# Shaping a minibinder against a PapB family protein

Our target is an adhesin biosynthesis transcription regulatory protein of the PapB family, from Enterobacteriaceae.

Here is its sequence: MSTFPYPRNNFNTELSQLCMNGEHFSLLIEISPIRSKKTIMALKEYLVDGYSKQESCERNNVSISYFCLCLKKLNYTHSIVSALKYFYRE

And here is the 81-residue minibinder we start from: GEDENETPAEAWEGLEPDQTNAQLLAGLERYQRAERRALRRLIDALGGSPELERLYDAFVEGQREFLADVEETFAEDDAAQ

Backbone model:
Amino acid sequence: MSTFPYPRNNFNTELSQLCMNGEHFSLLIEISPIRSKKTIMALKEYLVDGYSKQESCERNNVSISYFCLCLKKLNYTHSIVSALKYFYRE
Amino acid sequence: GEDENETPAEAWEGLEPDQTNAQLLAGLERYQRAERRALRRLIDALGGSPELERLYDAFVEGQREFLADVEETFAEDDAAQ
């Protein structure tokens, strides 16, 4: 049996600002456990709208530590989706 | 307290934007425990197998790596204060 393609420990931000649109972001959020509206807005402002992490957190009253935890979780969610593409190539 | 039936979704809801780094780390560990219980229940429901145990072990290793990465990030934030 081949090894299941479990994502490597790559929690660096692979998600870059300006490379994600709102629909892509919304789908990643939907499959993640993140549900806080102010946190979702801060993440969207960073990933989609191009605000800095500091600006996004200040604008939405979210601590930078909490924001970074959620961003890392979203990056993990993205890495899982990227690995799943392997099974849908055809 | 944490109970055996707490789902990963419920555990994640316990993480709040105004918590300290220590509280966030403790909450993340609680979330990861809920994930392990859920995965263990799924594996048991499927009858178990050496392949499923390898999947479980890989999942736990991924959790450990994620926690270490968060801890490193929080330590860097603290040093920058």

Every structure and outcome that follows is a computed prediction, untested at the bench.

## The loop and its neighboring helices

Round 1 makes three substitutions in the binder: histidine in place of Leu15 and leucine in place of Glu16, both in the loop after helix 1, and alanine in place of Leu24 on helix 2. Leu15 rests against target Leu69, Glu16 grazes target Tyr66, and Leu24 lies on target Ser65 and Tyr66. Predicted target engagement is sharply reduced relative to the starting design, which remains our incumbent, the best design so far. No reliable placement emerges. Losing two leucines probably strips away hydrophobic contact, but we cannot divide the blame.

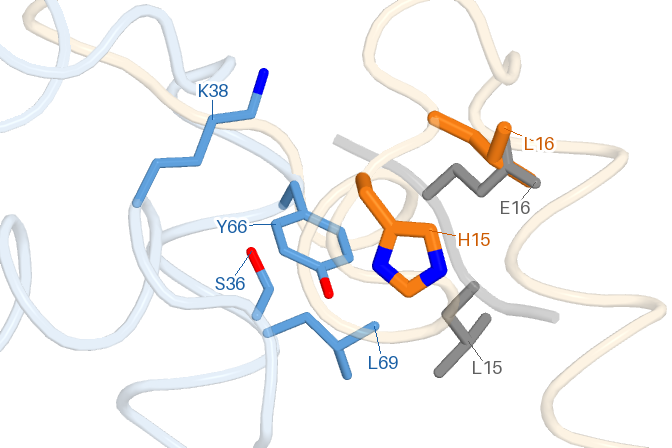
Histidine and leucine in place of binder Leu15 and Glu16, laid onto the incumbent's pose near target Lys38, Tyr66 and Leu69, with old side chains gray, new ones orange and target residues blue. In every panel, a dashed line is a polar contact in that particular model; only those that persist from model to model count as bonds in the text.

Round 2 puts proline in place of binder Leu15, the loop's contact with target Leu69. In summary, the prediction is a major setback. The binder finds no dependable position, perhaps because proline both shortens the side chain's reach and constrains the loop backbone.

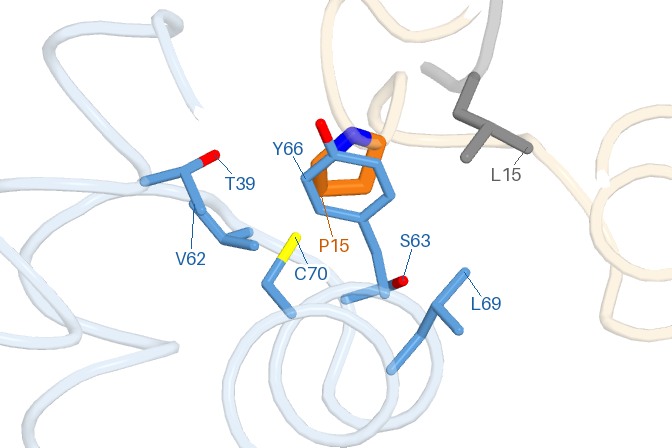
Proline in place of binder Leu15, overlaid on the incumbent's pose beside target Tyr66, Leu69 and Cys70.

Round 3 tries phenylalanine in place of binder Val70, which meets target Leu69 from helix 3. Here's the takeaway: predicted binding deteriorates. The ring still reaches that leucine, and binder Asp77 gains a hydrogen bond to target Ser65. However, binder Pro17 loses its contacts with target Val62 and Ser63, and binder Leu24 leaves target Ser65. The extra bulk may nudge the binder out of its seat.

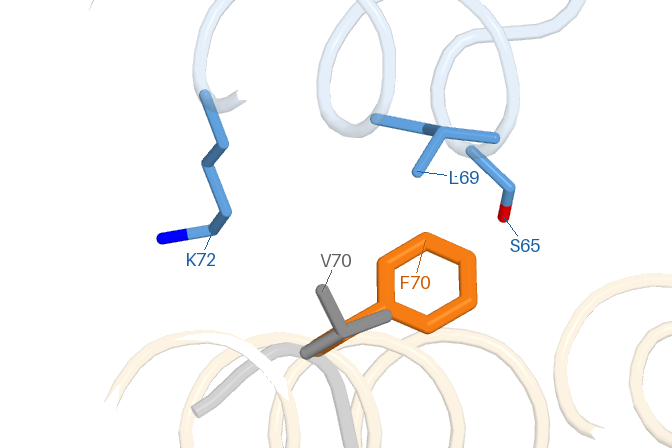
Phenylalanine in place of binder Val70, with target Ser65, Leu69 and Lys72.

Round 4 gives the binder tyrosine in place of Leu24, methionine in place of Phe59 and glutamine in place of Glu65. Leu24 covers target Ser65 and Tyr66, while on helix 3, Phe59 brushes target Tyr6 and Glu65 leans on target Asn9. Taken as a set, these appear to strongly disfavor binding in the model. With no trustworthy pose to inspect, crowding at position 24 is only one candidate explanation.

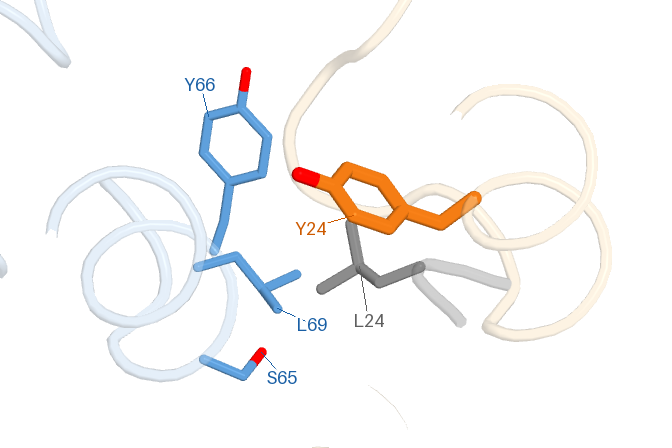
Tyrosine in place of binder Leu24, with target Ser65, Tyr66 and Leu69.

In round 5, the binder takes tryptophan in place of Pro17, serine in place of Asn21 and glutamine in place of Glu65. The loop proline nestles among target Lys38, Val62 and Tyr66, its backbone hydrogen-bonded to target Ser63. Asn21, on helix 2, hydrogen-bonds to target Ser65, and Glu65 touches target Asn9. Due to these substitutions, the modelled interaction is undermined.

Yet the tryptophan keeps the proline's partners and adds target Asn61, and the serine preserves the hydrogen bond, though the glutamine merely skims target Phe11. The contacts offer no clear explanation. Possibly the loop misses proline's rigidity.

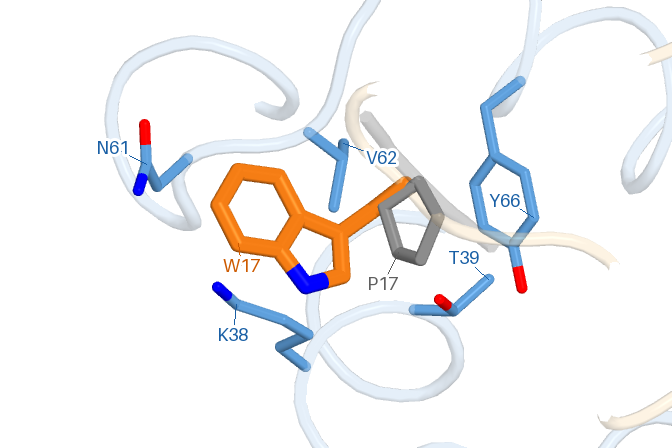
Tryptophan in place of binder Pro17, with target Lys38, Asn61, Val62 and Tyr66.

## Helix 3 and the target's lysines

Round 6 places valine at the site of binder Phe59, which only brushes target Tyr6. Under this substitution, the predicted affinity hardly moves, and we keep the incumbent. Valine makes no lasting target contact, suggesting that the ring contributes little to the interface.

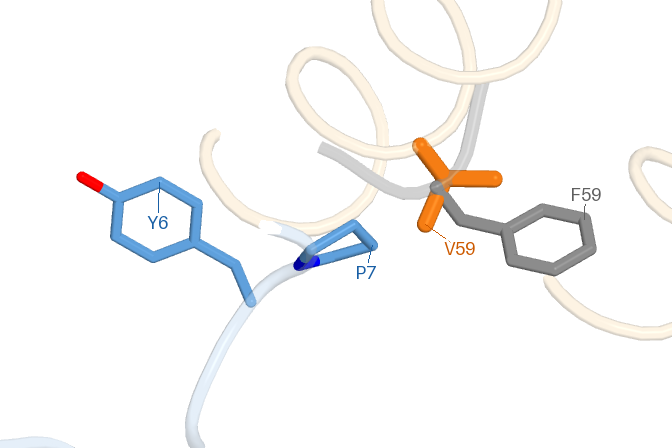
Valine in place of binder Phe59, with target Tyr6 and Pro7.

Round 7 puts serine in place of binder Phe74, which lies against target Ser65 from farther along helix 3. The computed effect on target engagement is a steep reduction. The binder no longer docks convincingly, and a small polar group probably cannot replace the ring's broad packing surface.

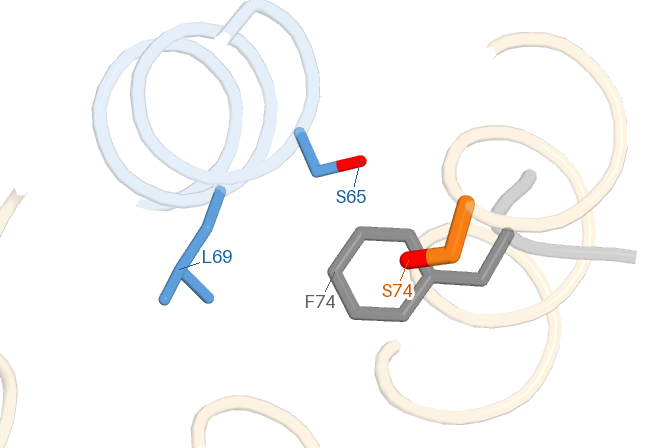
Serine in place of binder Phe74, with target Ser65 and Leu69.

Round 8 brings the binder glutamate in place of Pro17, aspartate in place of Tyr31 and alanine in place of Glu65. Pro17 occupies the patch around target Tyr66, Tyr31 on helix 2 both presses against and hydrogen-bonds to target Lys73, and Glu65 meets target Asn9. The summary here is a large predicted setback. There is no credible pose. Acids near target lysines might sound attractive, but they may be poor compensation for the packing of two rings.

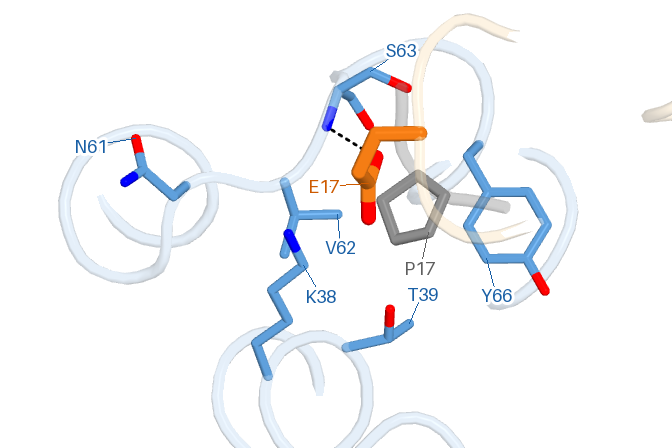
Glutamate in place of binder Pro17, with target Lys38, Val62, Ser63 and Tyr66.

Round 9 has methionine in place of binder Asp69, a helix 3 residue that touches target Phe11 and forms a salt bridge with target Lys72. The takeaway is that predicted binding holds steady, so the incumbent stays. Methionine gives up the lysine and lies along target Phe11 and Asn12, where its packing may offset the lost charge pair.

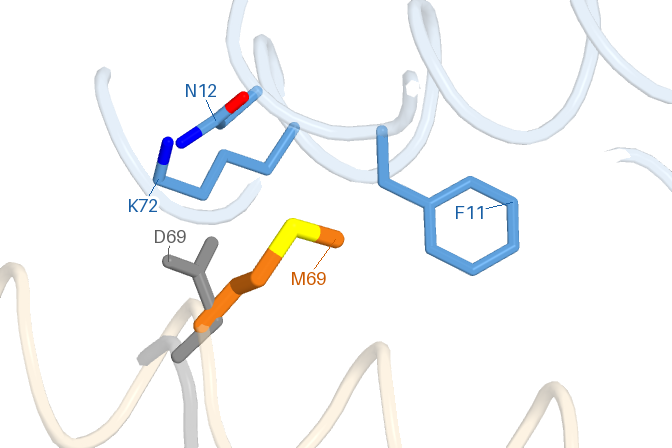
Methionine in place of binder Asp69, with target Phe11, Asn12 and Lys72.

Round 10 tries tyrosine in place of binder Phe66, which reaches from helix 3 to target Phe11, Leu69, Lys72 and Lys73. Taken on its own, this appears binding-neutral in the model, and it is not retained. The tyrosine stays against both lysines and hydrogen-bonds to the backbone of target Leu69, while binder Val70 loses that leucine. The new bond may roughly balance the lost packing.

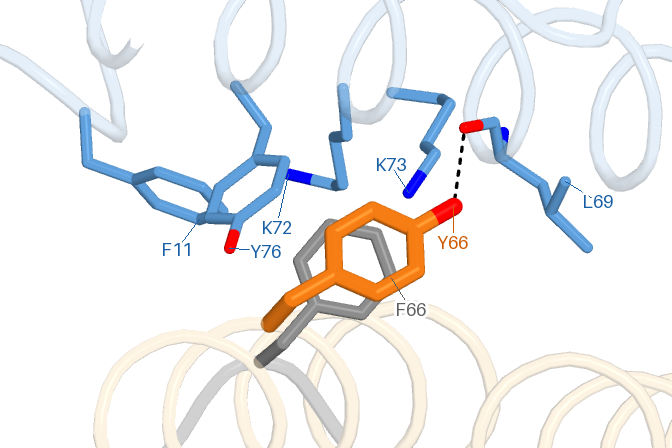
Tyrosine in place of binder Phe66, with target Phe11, Leu69, Lys72 and Lys73.

## Around target Leu69 and beyond

Round 11 returns to the loop with isoleucine in place of binder Leu15, the neighbor of target Leu69. With this substitution, expected affinity stays about level, and the incumbent stands. Isoleucine only grazes target Tyr66 and Leu69. Since that lighter contact is tolerated, proline's trouble here may lie largely in the backbone.

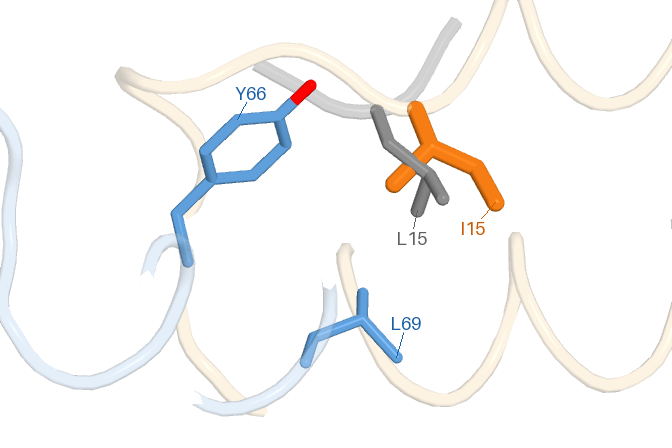
Isoleucine in place of binder Leu15, with target Tyr66 and Leu69.

Round 12 puts aspartate in place of binder Glu51, a helix 3 residue with no persistent target contact. Predicted engagement is comparable to that of the incumbent, which we keep. Aspartate finds no partner either, as we might expect outside the interface.

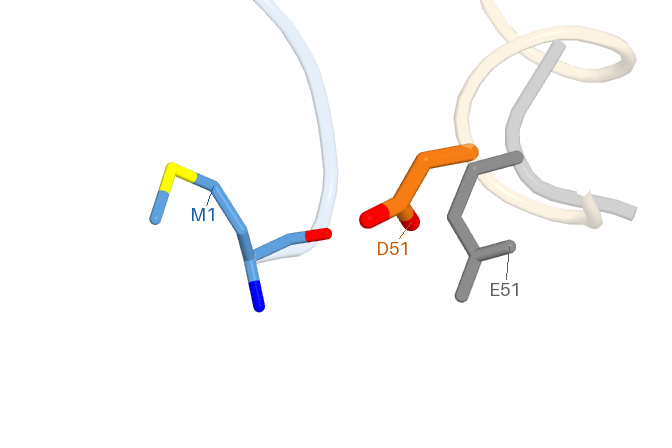
Aspartate in place of binder Glu51, with target Met1.

Round 13 tries tryptophan in place of binder Leu24, over target Ser65 and Tyr66. In sum, we get a severe predicted setback. The model cannot place the binder with confidence. The indole is probably too large for this space, which would also fit the tyrosine-containing variant of round 4.

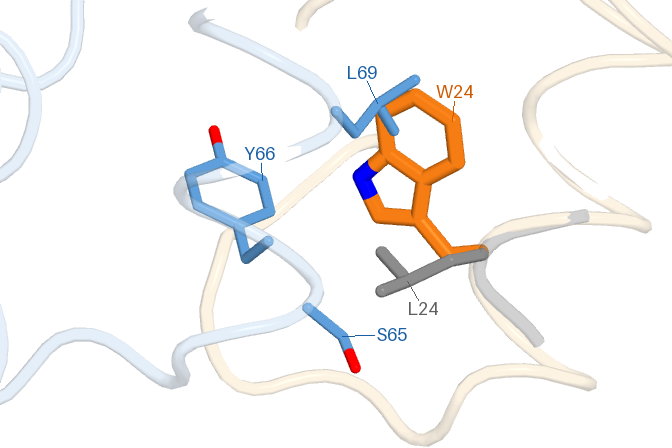
Tryptophan in place of binder Leu24, laid onto the incumbent's pose beside target Ser65, Tyr66 and Leu69.

Round 14 has valine in place of binder Phe66, the ring amid target Phe11, Leu69, Lys72 and Lys73. Here the message is that computed binding deteriorates. The pose becomes uncertain. Given that tyrosine is tolerated, this site seems to need more reach and surface than valine offers.

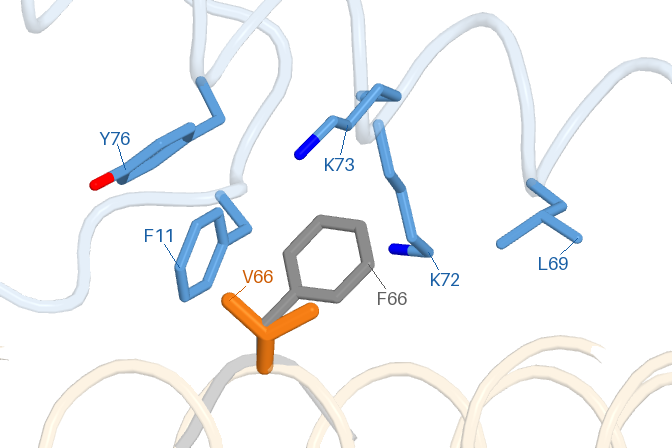
Valine in place of binder Phe66, overlaid on the incumbent's pose with target Phe11, Leu69, Lys72, Lys73 and Tyr76.

## The region around target Lys73

Round 15 puts threonine in place of binder Trp12, which extends from helix 1 onto target Pro33, Ile34 and Lys73. By itself, this substitution is predicted to disfavor binding heavily. No settled arrangement emerges, and threonine is presumably too short to span the surface that the indole covers.

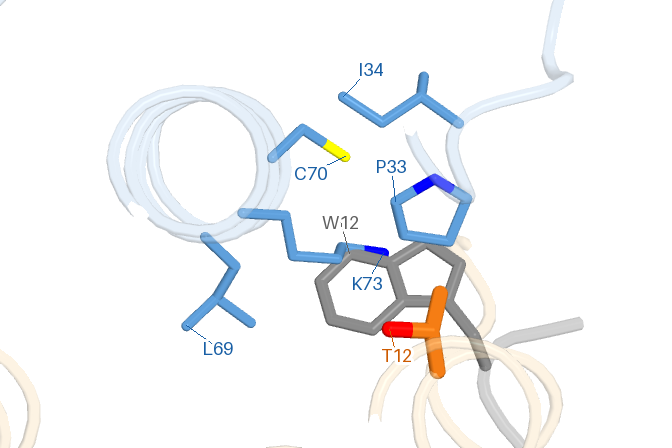
Threonine in place of binder Trp12, with target Pro33, Ile34 and Lys73.

Round 16 tries aspartate in place of binder Glu35, which forms a salt bridge from helix 2 to target Lys73. Due to this substitution, the predicted interaction is greatly reinforced, and the variant becomes the incumbent.

The shorter acid has no stable target contact. Binder Leu24 picks up target Leu69, but it also does so in rounds 5 and 12 without benefit, so the contacts do not explain the gain. One possibility is that releasing the lysine lets it settle better among the binder's aromatic rings.

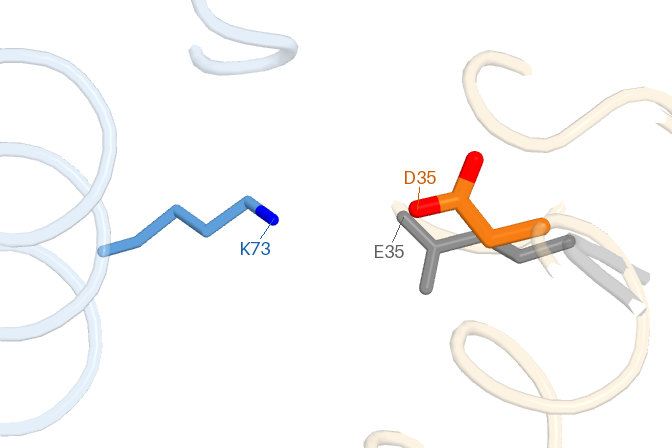
Aspartate in place of binder Glu35, with target Lys73.

## The rim and the patch at target Ser65

Round 17 gives the binder alanine in place of Glu13 on helix 1, asparagine in place of Asp18 in the loop, and alanine in place of Glu65. The first two have no regular target partner, while in this incumbent Glu65 forms a salt bridge with target Arg8. Under these substitutions, predicted affinity moves upward, and all three join Asp35 in the new incumbent.

Ala13 stays clear of the target, Asn18 lightly touches target Asn61 and Ser63, and Ala65 skims target Asn9 and Phe11. Those contacts explain little. Removing three charges may ease repulsion within a very acidic binder, but no single substitution can claim the credit.

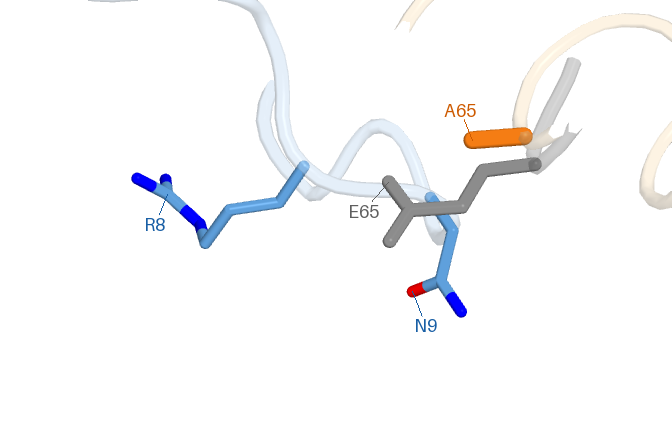
Alanine in place of binder Glu65, with target Arg8 and Asn9.

Round 18 puts threonine in place of binder Phe74, the ring against target Ser65. Modelled engagement is greatly reduced relative to the incumbent, which stays. Threonine scarcely reaches that serine, and binder Leu15 and Leu24 both lose target Leu69. Together with round 7, this suggests that the ring helps seat the wider interface.

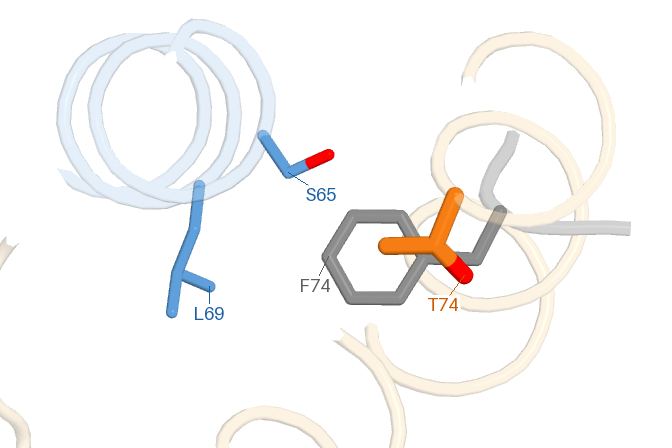
Threonine in place of binder Phe74, with target Ser65 and Leu69.

Round 19 tries isoleucine in place of binder Asp77, which just grazes target Ser65 from near the end of helix 3. The summary is a predicted improvement, and we carry it forward. Isoleucine settles against target Ile64, Ser65 and Cys68, and binder Phe74 now reaches target Leu69. A branched hydrocarbon probably suits this largely nonpolar patch better than a carboxylate, which is costly to remove from water.

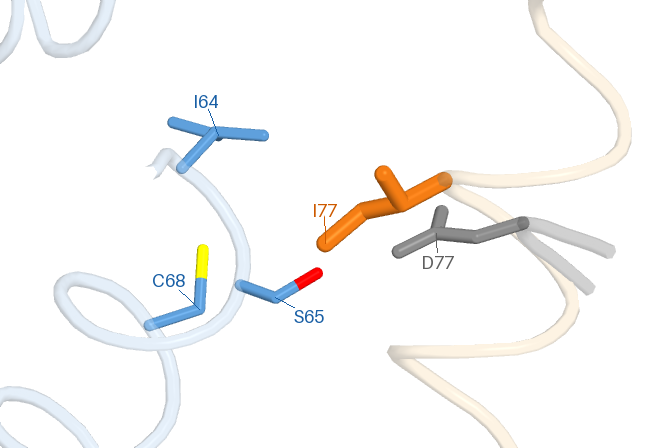
Isoleucine in place of binder Asp77, with target Ile64, Ser65 and Cys68.

## The interface as a whole

The best design overall comes from round 19. It carries Ala13, Asn18, Asp35, Ala65 and Ile77, has a confidently modelled interface, and is predicted to bind far better than the start.

Here is its sequence: GEDENETPAEAWAGLEPNQTNAQLLAGLERYQRADRRALRRLIDALGGSPELERLYDAFVEGQRAFLADVEETFAEIDAAQ

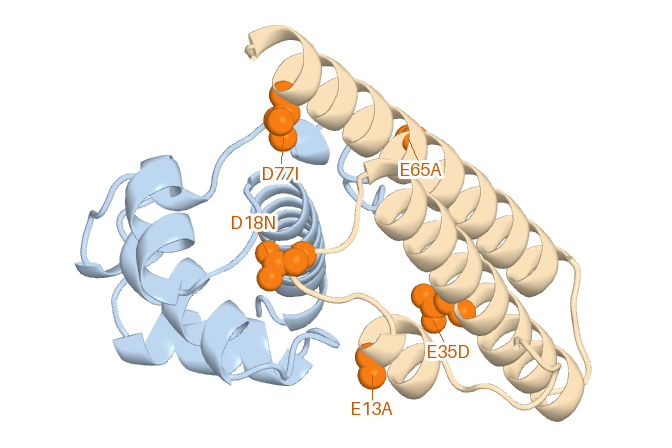
The whole final complex, with the target pale blue, the binder pale orange and side chains that differ from the start as orange spheres.

So what does this target want? The predictions favor a fitted, mostly hydrophobic surface around its helix from Ile64 to Tyr76. On the binder, that means large rings at three sites: tryptophan at 12 against target Pro33 and Ile34, phenylalanine or tyrosine at 66 against target Lys72 and Lys73, and phenylalanine at 74 over target Ser65 and Leu69. Aliphatic side chains complete the binder's surface: leucine or isoleucine at 15, leucine at 24, valine at 70 and isoleucine at 77.

The favored binder also keeps Pro17 against target Tyr66, Leu28 against target Leu69, and hydrogen bonds from Asn21, Tyr31 and Thr73 to target Ser65, Lys73 and Lys72, respectively, though none of these is tested alone. Salt bridges look less essential, since the predictions prefer the shorter acid at binder position 35, accept methionine at 69, and favor removing the acids at 13, 18 and 65 as a group.

On these predictions, the things to avoid in the binder are small side chains at 12, 66 or 74, bulky rings at 24 or 70, and proline at 15.